Client: The target is Diphthamide biosynthesis protein 3: MSVFHDEVEIEDFEYDEETETYSYPCPCGDRFLITREDLENGEDVATCPSCSLIVRVIYDQVRMGSA

The starting nanobody, numbered sequentially, is: EVQLVESGGGLVQAGDSLRLSCTASGRTSSIEYLAWFRQAPGKEREFVSVIDALIGKPDYADSVRGRFSISADSAKNTVYLQMNSLKPEDTAVYYCAVALEYSARLQRSAEGYDHWGQGTQVTVSS

Co-folded model of the target and the binder:
Amino acid sequence: MSVFHDEVEIEDFEYDEETETYSYPCPCGDRFLITREDLENGEDVATCPSCSLIVRVIYDQVRMGSA
Amino acid sequence: EVQLVESGGGLVQAGDSLRLSCTASGRTSSIEYLAWFRQAPGKEREFVSVIDALIGKPDYADSVRGRFSISADSAKNTVYLQMNSLKPEDTAVYYCAVALEYSARLQRSAEGYDHWGQGTQVTVSS
Repeated sequence: MSVFHDEVEIEDFEYDEETETYSYPCPCGDRFLITREDLENGEDVATCPSCSLIVRVIYDQVRMGSA
Repeated sequence: EVQLVESGGGLVQAGDSLRLSCTASGRTSSIEYLAWFRQAPGKEREFVSVIDALIGKPDYADSVRGRFSISADSAKNTVYLQMNSLKPEDTAVYYCAVALEYSARLQRSAEGYDHWGQGTQVTVSS
């Protein structure tokens, strides 16, 4: 069972257009990462490539087309 | 295949508020972001506001930031533009637009949008 280091609003992430990746600073000195494709697939966990910490990503979709 | 209908325009006085609506129909699940643009007489169409459909993040042109607010009701397939503290220079035809492919660089450019509404007139008298 993973324990979230923090819950972070997607608005507080930095976005890199070239990689289509949102990032947020990790205590270890690297960054938590989550891609736009991950968010589209319903993921809400950003991970750090250098350590085992994770954050929950908070966002509110306003997608049209819901029944 | 996406149709957009704007409503809510009208004639108001400086300092008044007005709320525009844009209702989308058709293949709306493909929409990546929805925006408002406006075009004043004799001027080019200019960006007003956008909302990201995936993350719900709004953005605004500097000229309207703090006075206008974009929001969406996904259950009604509707985007709103709340316009407060209206000024005569806000007079324009307001257009709703949608993009079916995501591009952070093109969100503020009319060329980034695939479908447009017919527009609704907003006139602000002094």

Consultant: Every structure and binding outcome here is a prediction from modeled complexes, not a measurement.

Client: What do S29I and I51P do to the nanobody?

Consultant: Together they are predicted to weaken binding greatly. In the baseline, S29 in CDR1 only grazes target R63, M64 and G65, while I51 in CDR2 rests against target V62. The mutant has no reliable docked position. Proline may distort the start of CDR2, but the two changes cannot be separated.

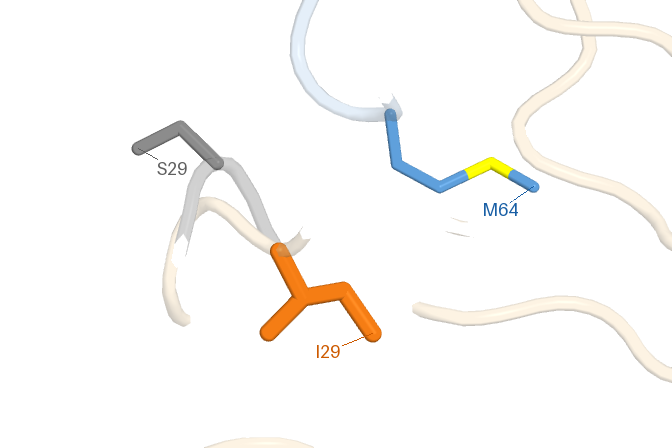
S29I is overlaid on the baseline pose near target M64, with the old side chain gray, the new one orange and target residues blue. Each close-up shows one of several predicted models, with close polar atoms joined by dashes; a bond that most other predictions lack is treated as absent in the text.

Client: What about G56M?

Consultant: It underperforms badly in silico. G56 in CDR2 forms a backbone-to-backbone hydrogen bond with target D60, and with methionine there the complex no longer settles into a credible arrangement. A long side chain may be hard to accommodate where the chains run so close.

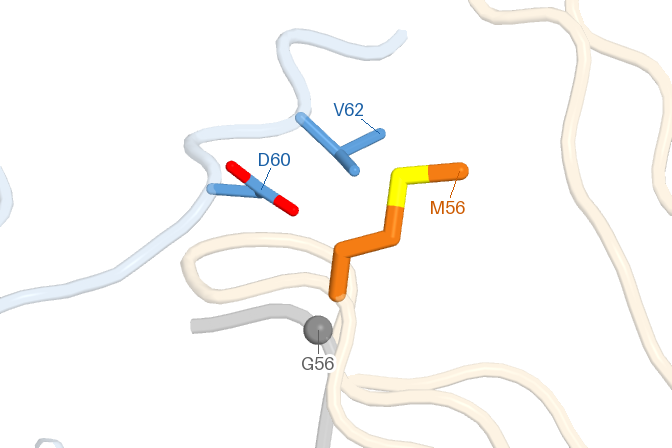
G56M is shown with target D60 and V62.

Client: And T28F with Y102W?

Consultant: That pair is predicted to weaken binding. In CDR1, T28 packs against target M64 and hydrogen-bonds to the backbone of G65, whereas F28 lies farther along, against G65 and S66, with a backbone hydrogen bond to S66. In CDR3, Y102 touches target Y15 and R36, but W102 keeps only R36. Both larger rings give up a hydrophobic partner, and either loss could matter.

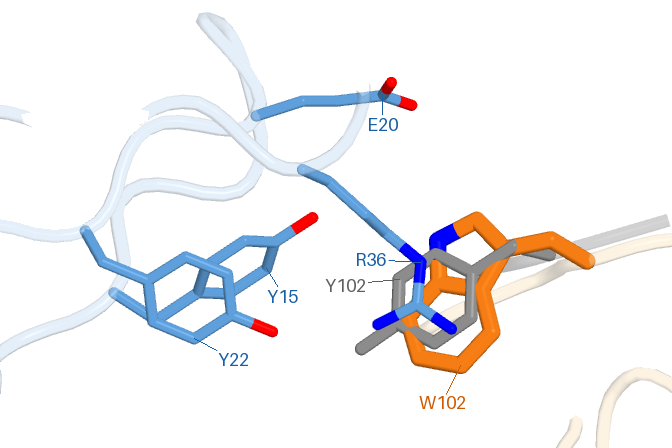
Y102W is shown among target Y15, E20, Y22 and R36.

Client: How do D52L and L54I fare together?

Consultant: The mutant underperforms by a wide margin in silico. Baseline D52 makes a salt bridge with target R36, and its CDR2 neighbor L54 lies against target R36, L39, E40 and Q61. No dependable pose remains. Leucine cannot pair with arginine's charge, which makes D52L a suspect, though this mutant does not isolate it.

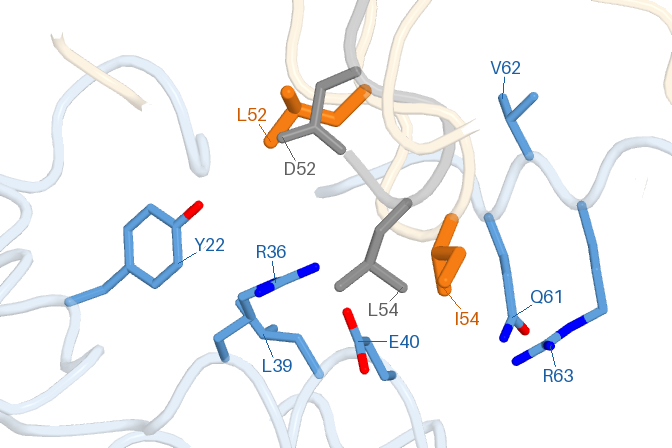
D52L and L54I are shown with target Y22, R36, L39, E40, Q61, V62 and R63.

Client: What happens with A53F?

Consultant: Predicted binding is essentially unchanged. A53 in CDR2 hydrogen-bonds through its backbone to the backbones of target V62 and R63. F53 keeps the V62 bond and lays its ring against V62, R63 and M64, but binder T28 and L34 lose their packing on M64. The gains and losses seem to cancel, and the baseline stays.

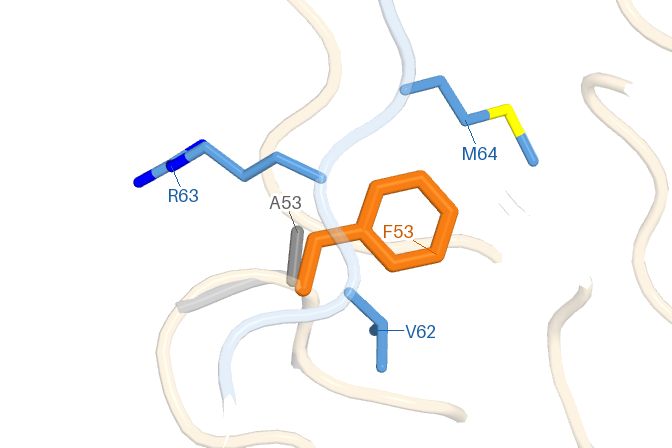
A53F is shown beside target V62, R63 and M64.

Client: And D52S?

Consultant: A large weakening of binding is predicted. Serine is polar but uncharged, so it cannot reproduce the salt bridge to target R36, and the mutant finds no convincing placement. Since this change comes alone, it is better evidence that the charge pair anchors CDR2.

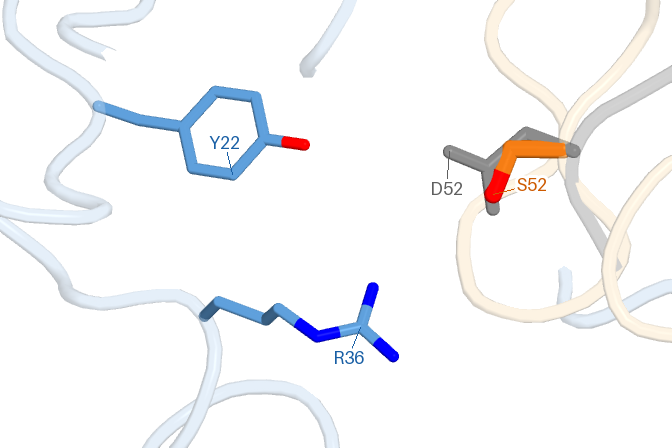
D52S is shown with target Y22 and R36.

Client: What does Y33L do?

Consultant: It outperforms the baseline in silico and is carried forward. Neither tyrosine nor leucine at this CDR1 position touches the target consistently, and binder T28 actually loses its packing on target M64. The contacts do not explain the gain, though an indirect effect on loop shape is possible.

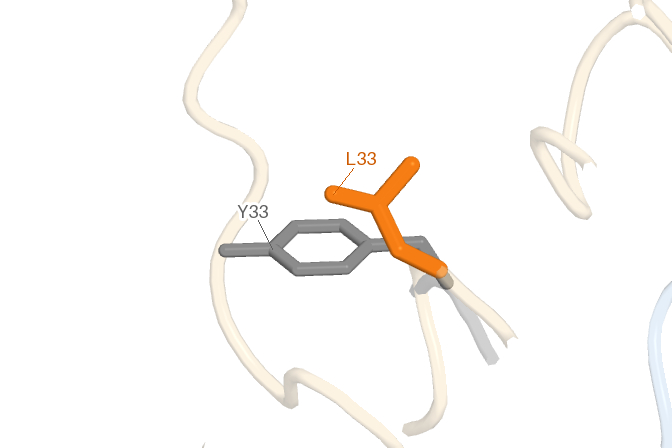
Y33L is shown with no target residue close enough to draw.

Client: On that baseline, what about Y102D?

Consultant: It is predicted to weaken binding severely. The Y102 ring lies against target Y15 and R36, and the aspartate mutant cannot be placed with confidence. A negative charge might seem a good match for arginine, but this site appears to need the ring's broad packing surface.

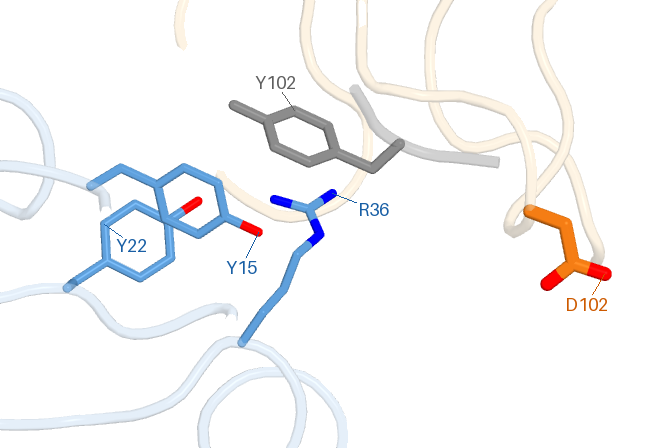
Y102D is overlaid on the baseline pose near target Y15, Y22 and R36.

Client: And I51L?

Consultant: It performs about level with the baseline in silico and is not kept. Leucine packs against target V62 as isoleucine does, although binder framework residues A72 and S74 lose their contact with that valine. Either aliphatic shape seems adequate here.

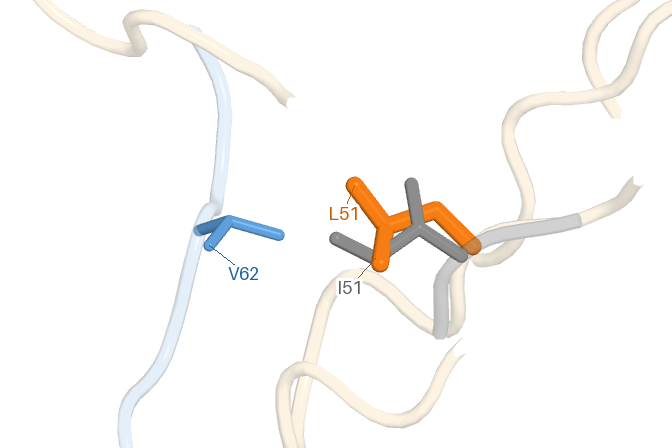
I51L is shown next to target V62.

Client: What comes of T28V with L54I?

Consultant: This pair is predicted to strengthen binding, and it becomes the baseline. T28 by now only brushes target M64 and G65, while V28 packs against M64, plausibly because replacing a hydroxyl with a methyl suits methionine. I54 keeps leucine's contacts with target R36, L39 and E40 and trades Q61 for R63. The gain comes despite binder I31 losing its backbone hydrogen bond to target R63, and binder E32 its salt bridge there. Neither change can take sole credit, but I54 is evidently tolerated while D52 is present.

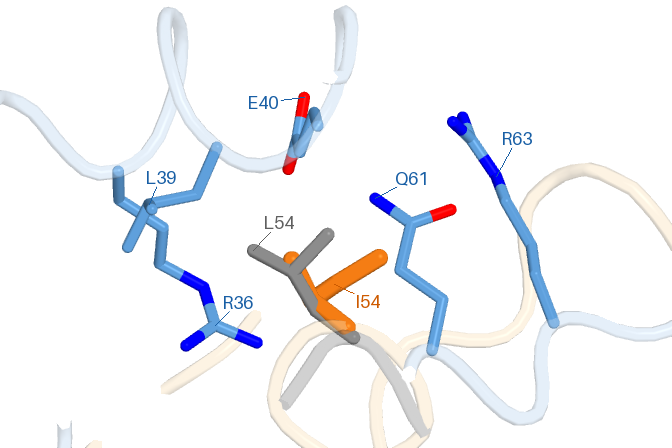
L54I is shown with target R36, L39, E40, Q61 and R63.

Client: How about A53E and I55K?

Consultant: In silico, the mutant underperforms heavily. A53 packs against target V62 and holds the backbone bonds to V62 and R63, while I55 in CDR2 sits on target I10. With both changed, no trustworthy pose emerges. Each puts a charge against a hydrophobic partner, which is probably costly, though their shares are unknown.

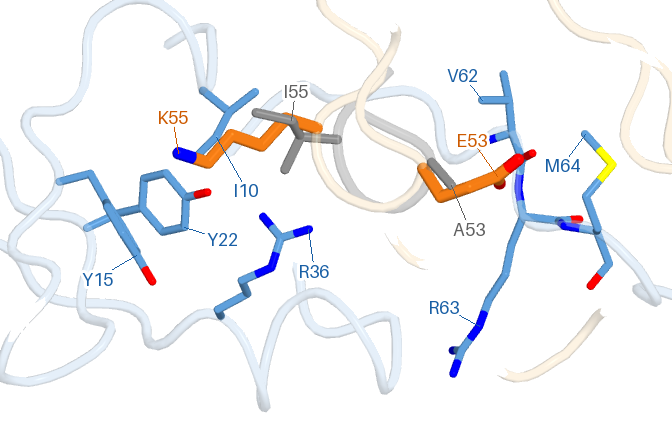
A53E and I55K are overlaid on the baseline pose with target I10, Y15, Y22, R36, V62, R63 and M64.

Client: And E32Y with A53Y?

Consultant: Binding is predicted to weaken. E32 in CDR1 forms a salt bridge with target R36 but sits near the like charge of target E40. Y32 packs against E40 and hydrogen-bonds to it, giving up R36. Y53 keeps the backbone bond to target V62, loses the one to R63 and reaches M64, which binder L34 no longer touches. Binder S74 shifts from target V62 to R63, and binder V28 gains target G65. Losing the link to R36 may be the cost, but the tyrosine at 53 could also contribute.

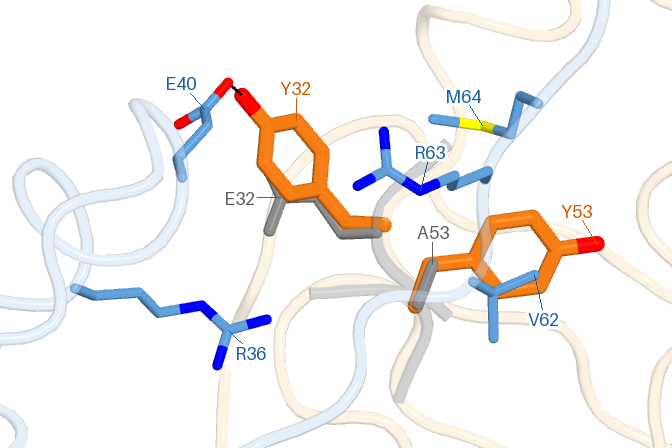
E32Y and A53Y are shown with target R36, E40, V62, R63 and M64.

Client: What do I54F and R105Q do?

Consultant: They underperform markedly in silico. F54 keeps target E40 and R63 and adds a backbone hydrogen bond to Q61, but loses R36 and L39, suggesting that the ring fits poorly against that helix. In CDR3, Q105 merely packs against target E17, where R105 makes a backbone hydrogen bond. Binder I55 gains target Y59, while binder A53 and N77 lose their packing on target V62 and M64, respectively. Either change could be responsible.

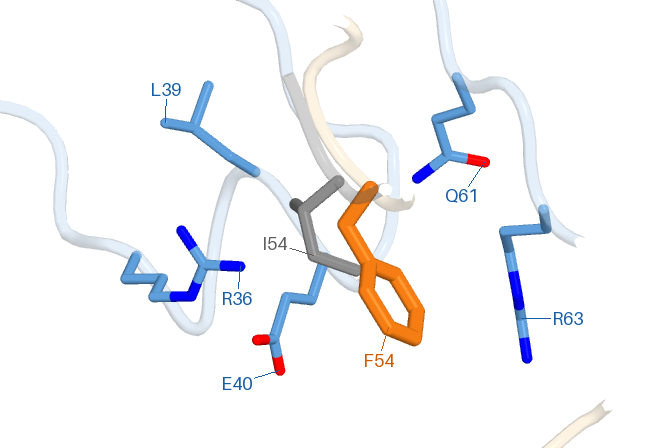
I54F is shown with target R36, L39, E40, Q61 and R63.

Client: What about S29R with Y102I?

Consultant: The prediction is weaker binding. In this baseline, the S29 backbone hydrogen-bonds to target R63. R29 instead packs against target G65 and bonds to its backbone, while bringing a positive charge close to R63. I102 keeps target R36 but loses Y15. Binder A104 also leaves Y15, gaining a backbone bond to target E17 as binder S103 loses its bond there. Charge repulsion and lost aromatic packing are both plausible causes.

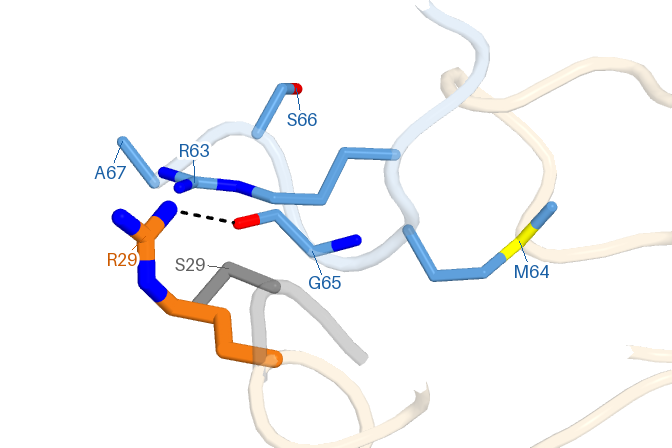
S29R is shown with target R63, M64, G65, S66 and A67.

Client: And G56N with A104G?

Consultant: Predicted binding barely moves, so the baseline stands. G56 now only skims target D60 and V62, whereas N56 makes the backbone bond to D60 and packs against V62. In CDR3, G104 gives up alanine's packing on target Y15 and makes a backbone hydrogen bond to E17. The effects may offset each other, and position 56 evidently need not be glycine.

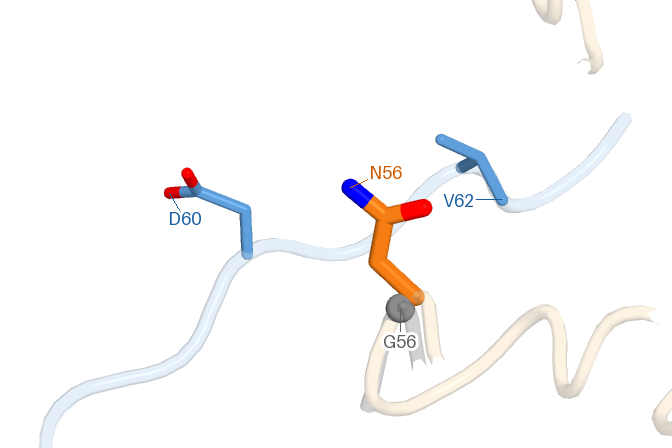
G56N is shown beside target D60 and V62.

Client: How do E32Q and A53F fare?

Consultant: The pair outperforms the baseline in silico and is kept. Q32 hydrogen-bonds to both target R36 and E40, so its neutral amide engages two opposite charges without glutamate's likely repulsion from E40. F53 keeps the backbone bond and packing with target V62, drops the bond to R63 and adds M64. Binder V28 gains target G65, while binder L34 loses target M64, and binder I51 and S74 lose target V62. A53F alone makes little difference on an earlier baseline, which hints at a role for Q32 without isolating it.

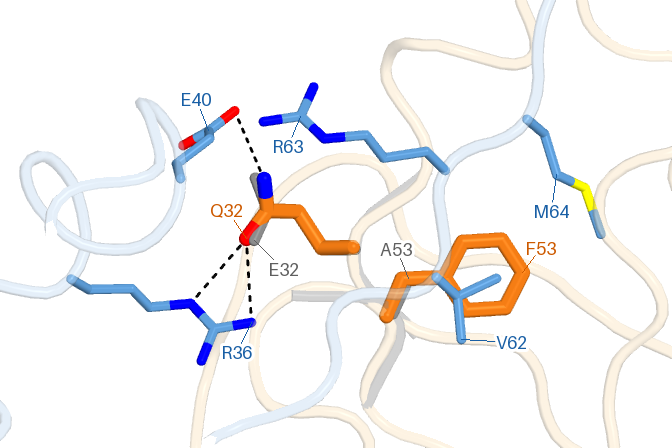
E32Q and A53F are shown with target R36, E40, V62, R63 and M64.

Client: What does I54N do from there?

Consultant: It is predicted to weaken binding substantially. I54 packs against target R36, L39 and E40. N54 retains only E40, adding hydrogen bonds to R63 and, through its backbone, Q61. Binder Q32 loses both its hydrogen bonds, and binder I55 moves from target I10 to Y22 and L39. The new polar contacts apparently cannot replace an aliphatic side chain seated against the helix.

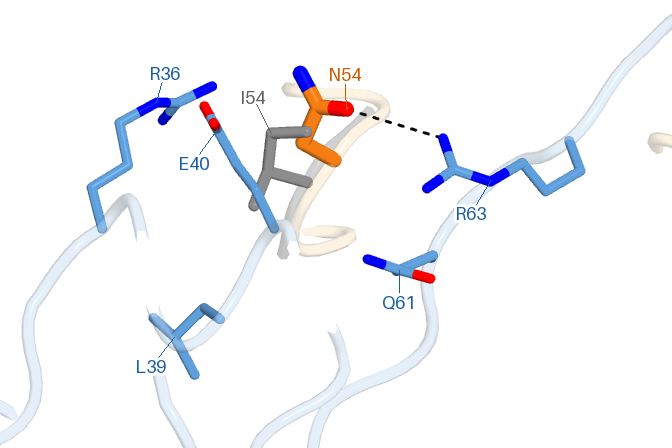
I54N is shown with target R36, L39, E40, Q61 and R63.

Client: And I55R with Y102W?

Consultant: This mutant strongly underperforms in silico. The baseline has I55 against target I10 and Y102 against target Y15 and R36, but the mutant yields no reliable complex. An earlier W102 mutant still docks, whereas neither mutant with a positive charge at 55 does. That casts suspicion on R55, although none of these changes appears alone.

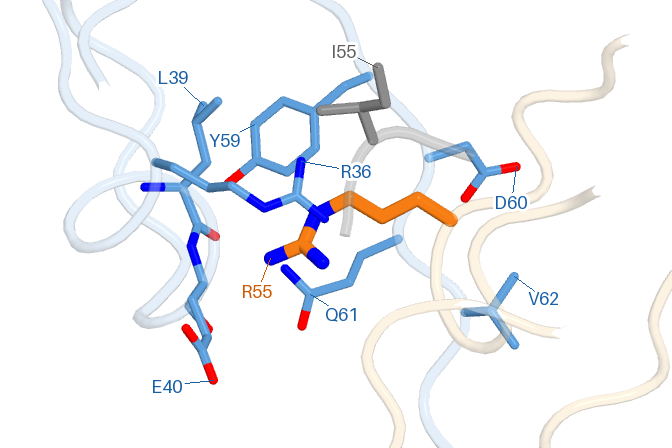
I55R is overlaid on the baseline pose with target R36, L39, E40, Y59, D60, Q61 and V62.

Client: Which design is best overall?

Consultant: The one carrying T28V, E32Q, Y33L, A53F and L54I, which far outperforms the starting nanobody in silico and has a confidently modeled interface.

Its sequence is: EVQLVESGGGLVQAGDSLRLSCTASGRVSSIQLLAWFRQAPGKEREFVSVIDFIIGKPDYADSVRGRFSISADSAKNTVYLQMNSLKPEDTAVYYCAVALEYSARLQRSAEGYDHWGQGTQVTVSS

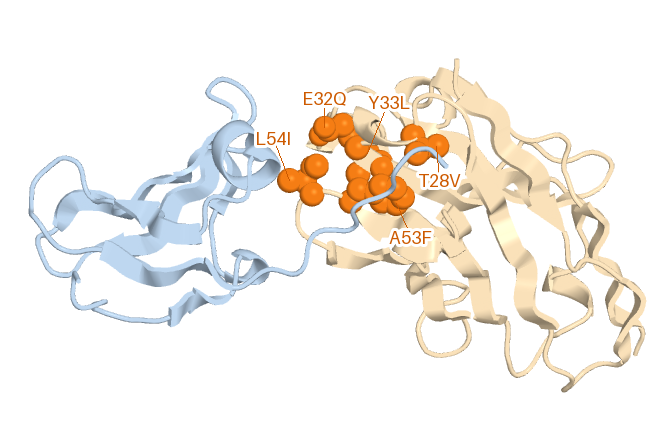
The whole final complex is shown with the target pale blue, the binder pale orange and side chains that differ from the start as orange spheres.

Client: So what does this target want from a binder?

Consultant: Around target R36, L39 and E40, the predictions favor a binder with aspartate at 52 for the salt bridge, leucine or isoleucine at 54 for packing, and probably glutamine at 32 to bond with both charges. They favor binder Y102 spanning target Y15 and R36, and binder I55 against target I10.

Along target V62 to G65, they favor a backbone hydrogen bond from binder position 53, with hydrophobic cover from V28 and F53 and support from framework A72, S74 and N77. Binder residues 103 to 105 hold target E17 through hydrogen bonds and the R105 salt bridge. Leucine is preferred to tyrosine at binder position 33, for reasons the contacts leave open.

The predictions argue most clearly against binder changes that remove the charge at 52 or put asparagine at 54, methionine at 56 or aspartate at 102. On evidence from paired changes only, they also discourage proline at 51, a ring at 54, charges at 53 or 55, and replacements for Y102 that let go of target Y15.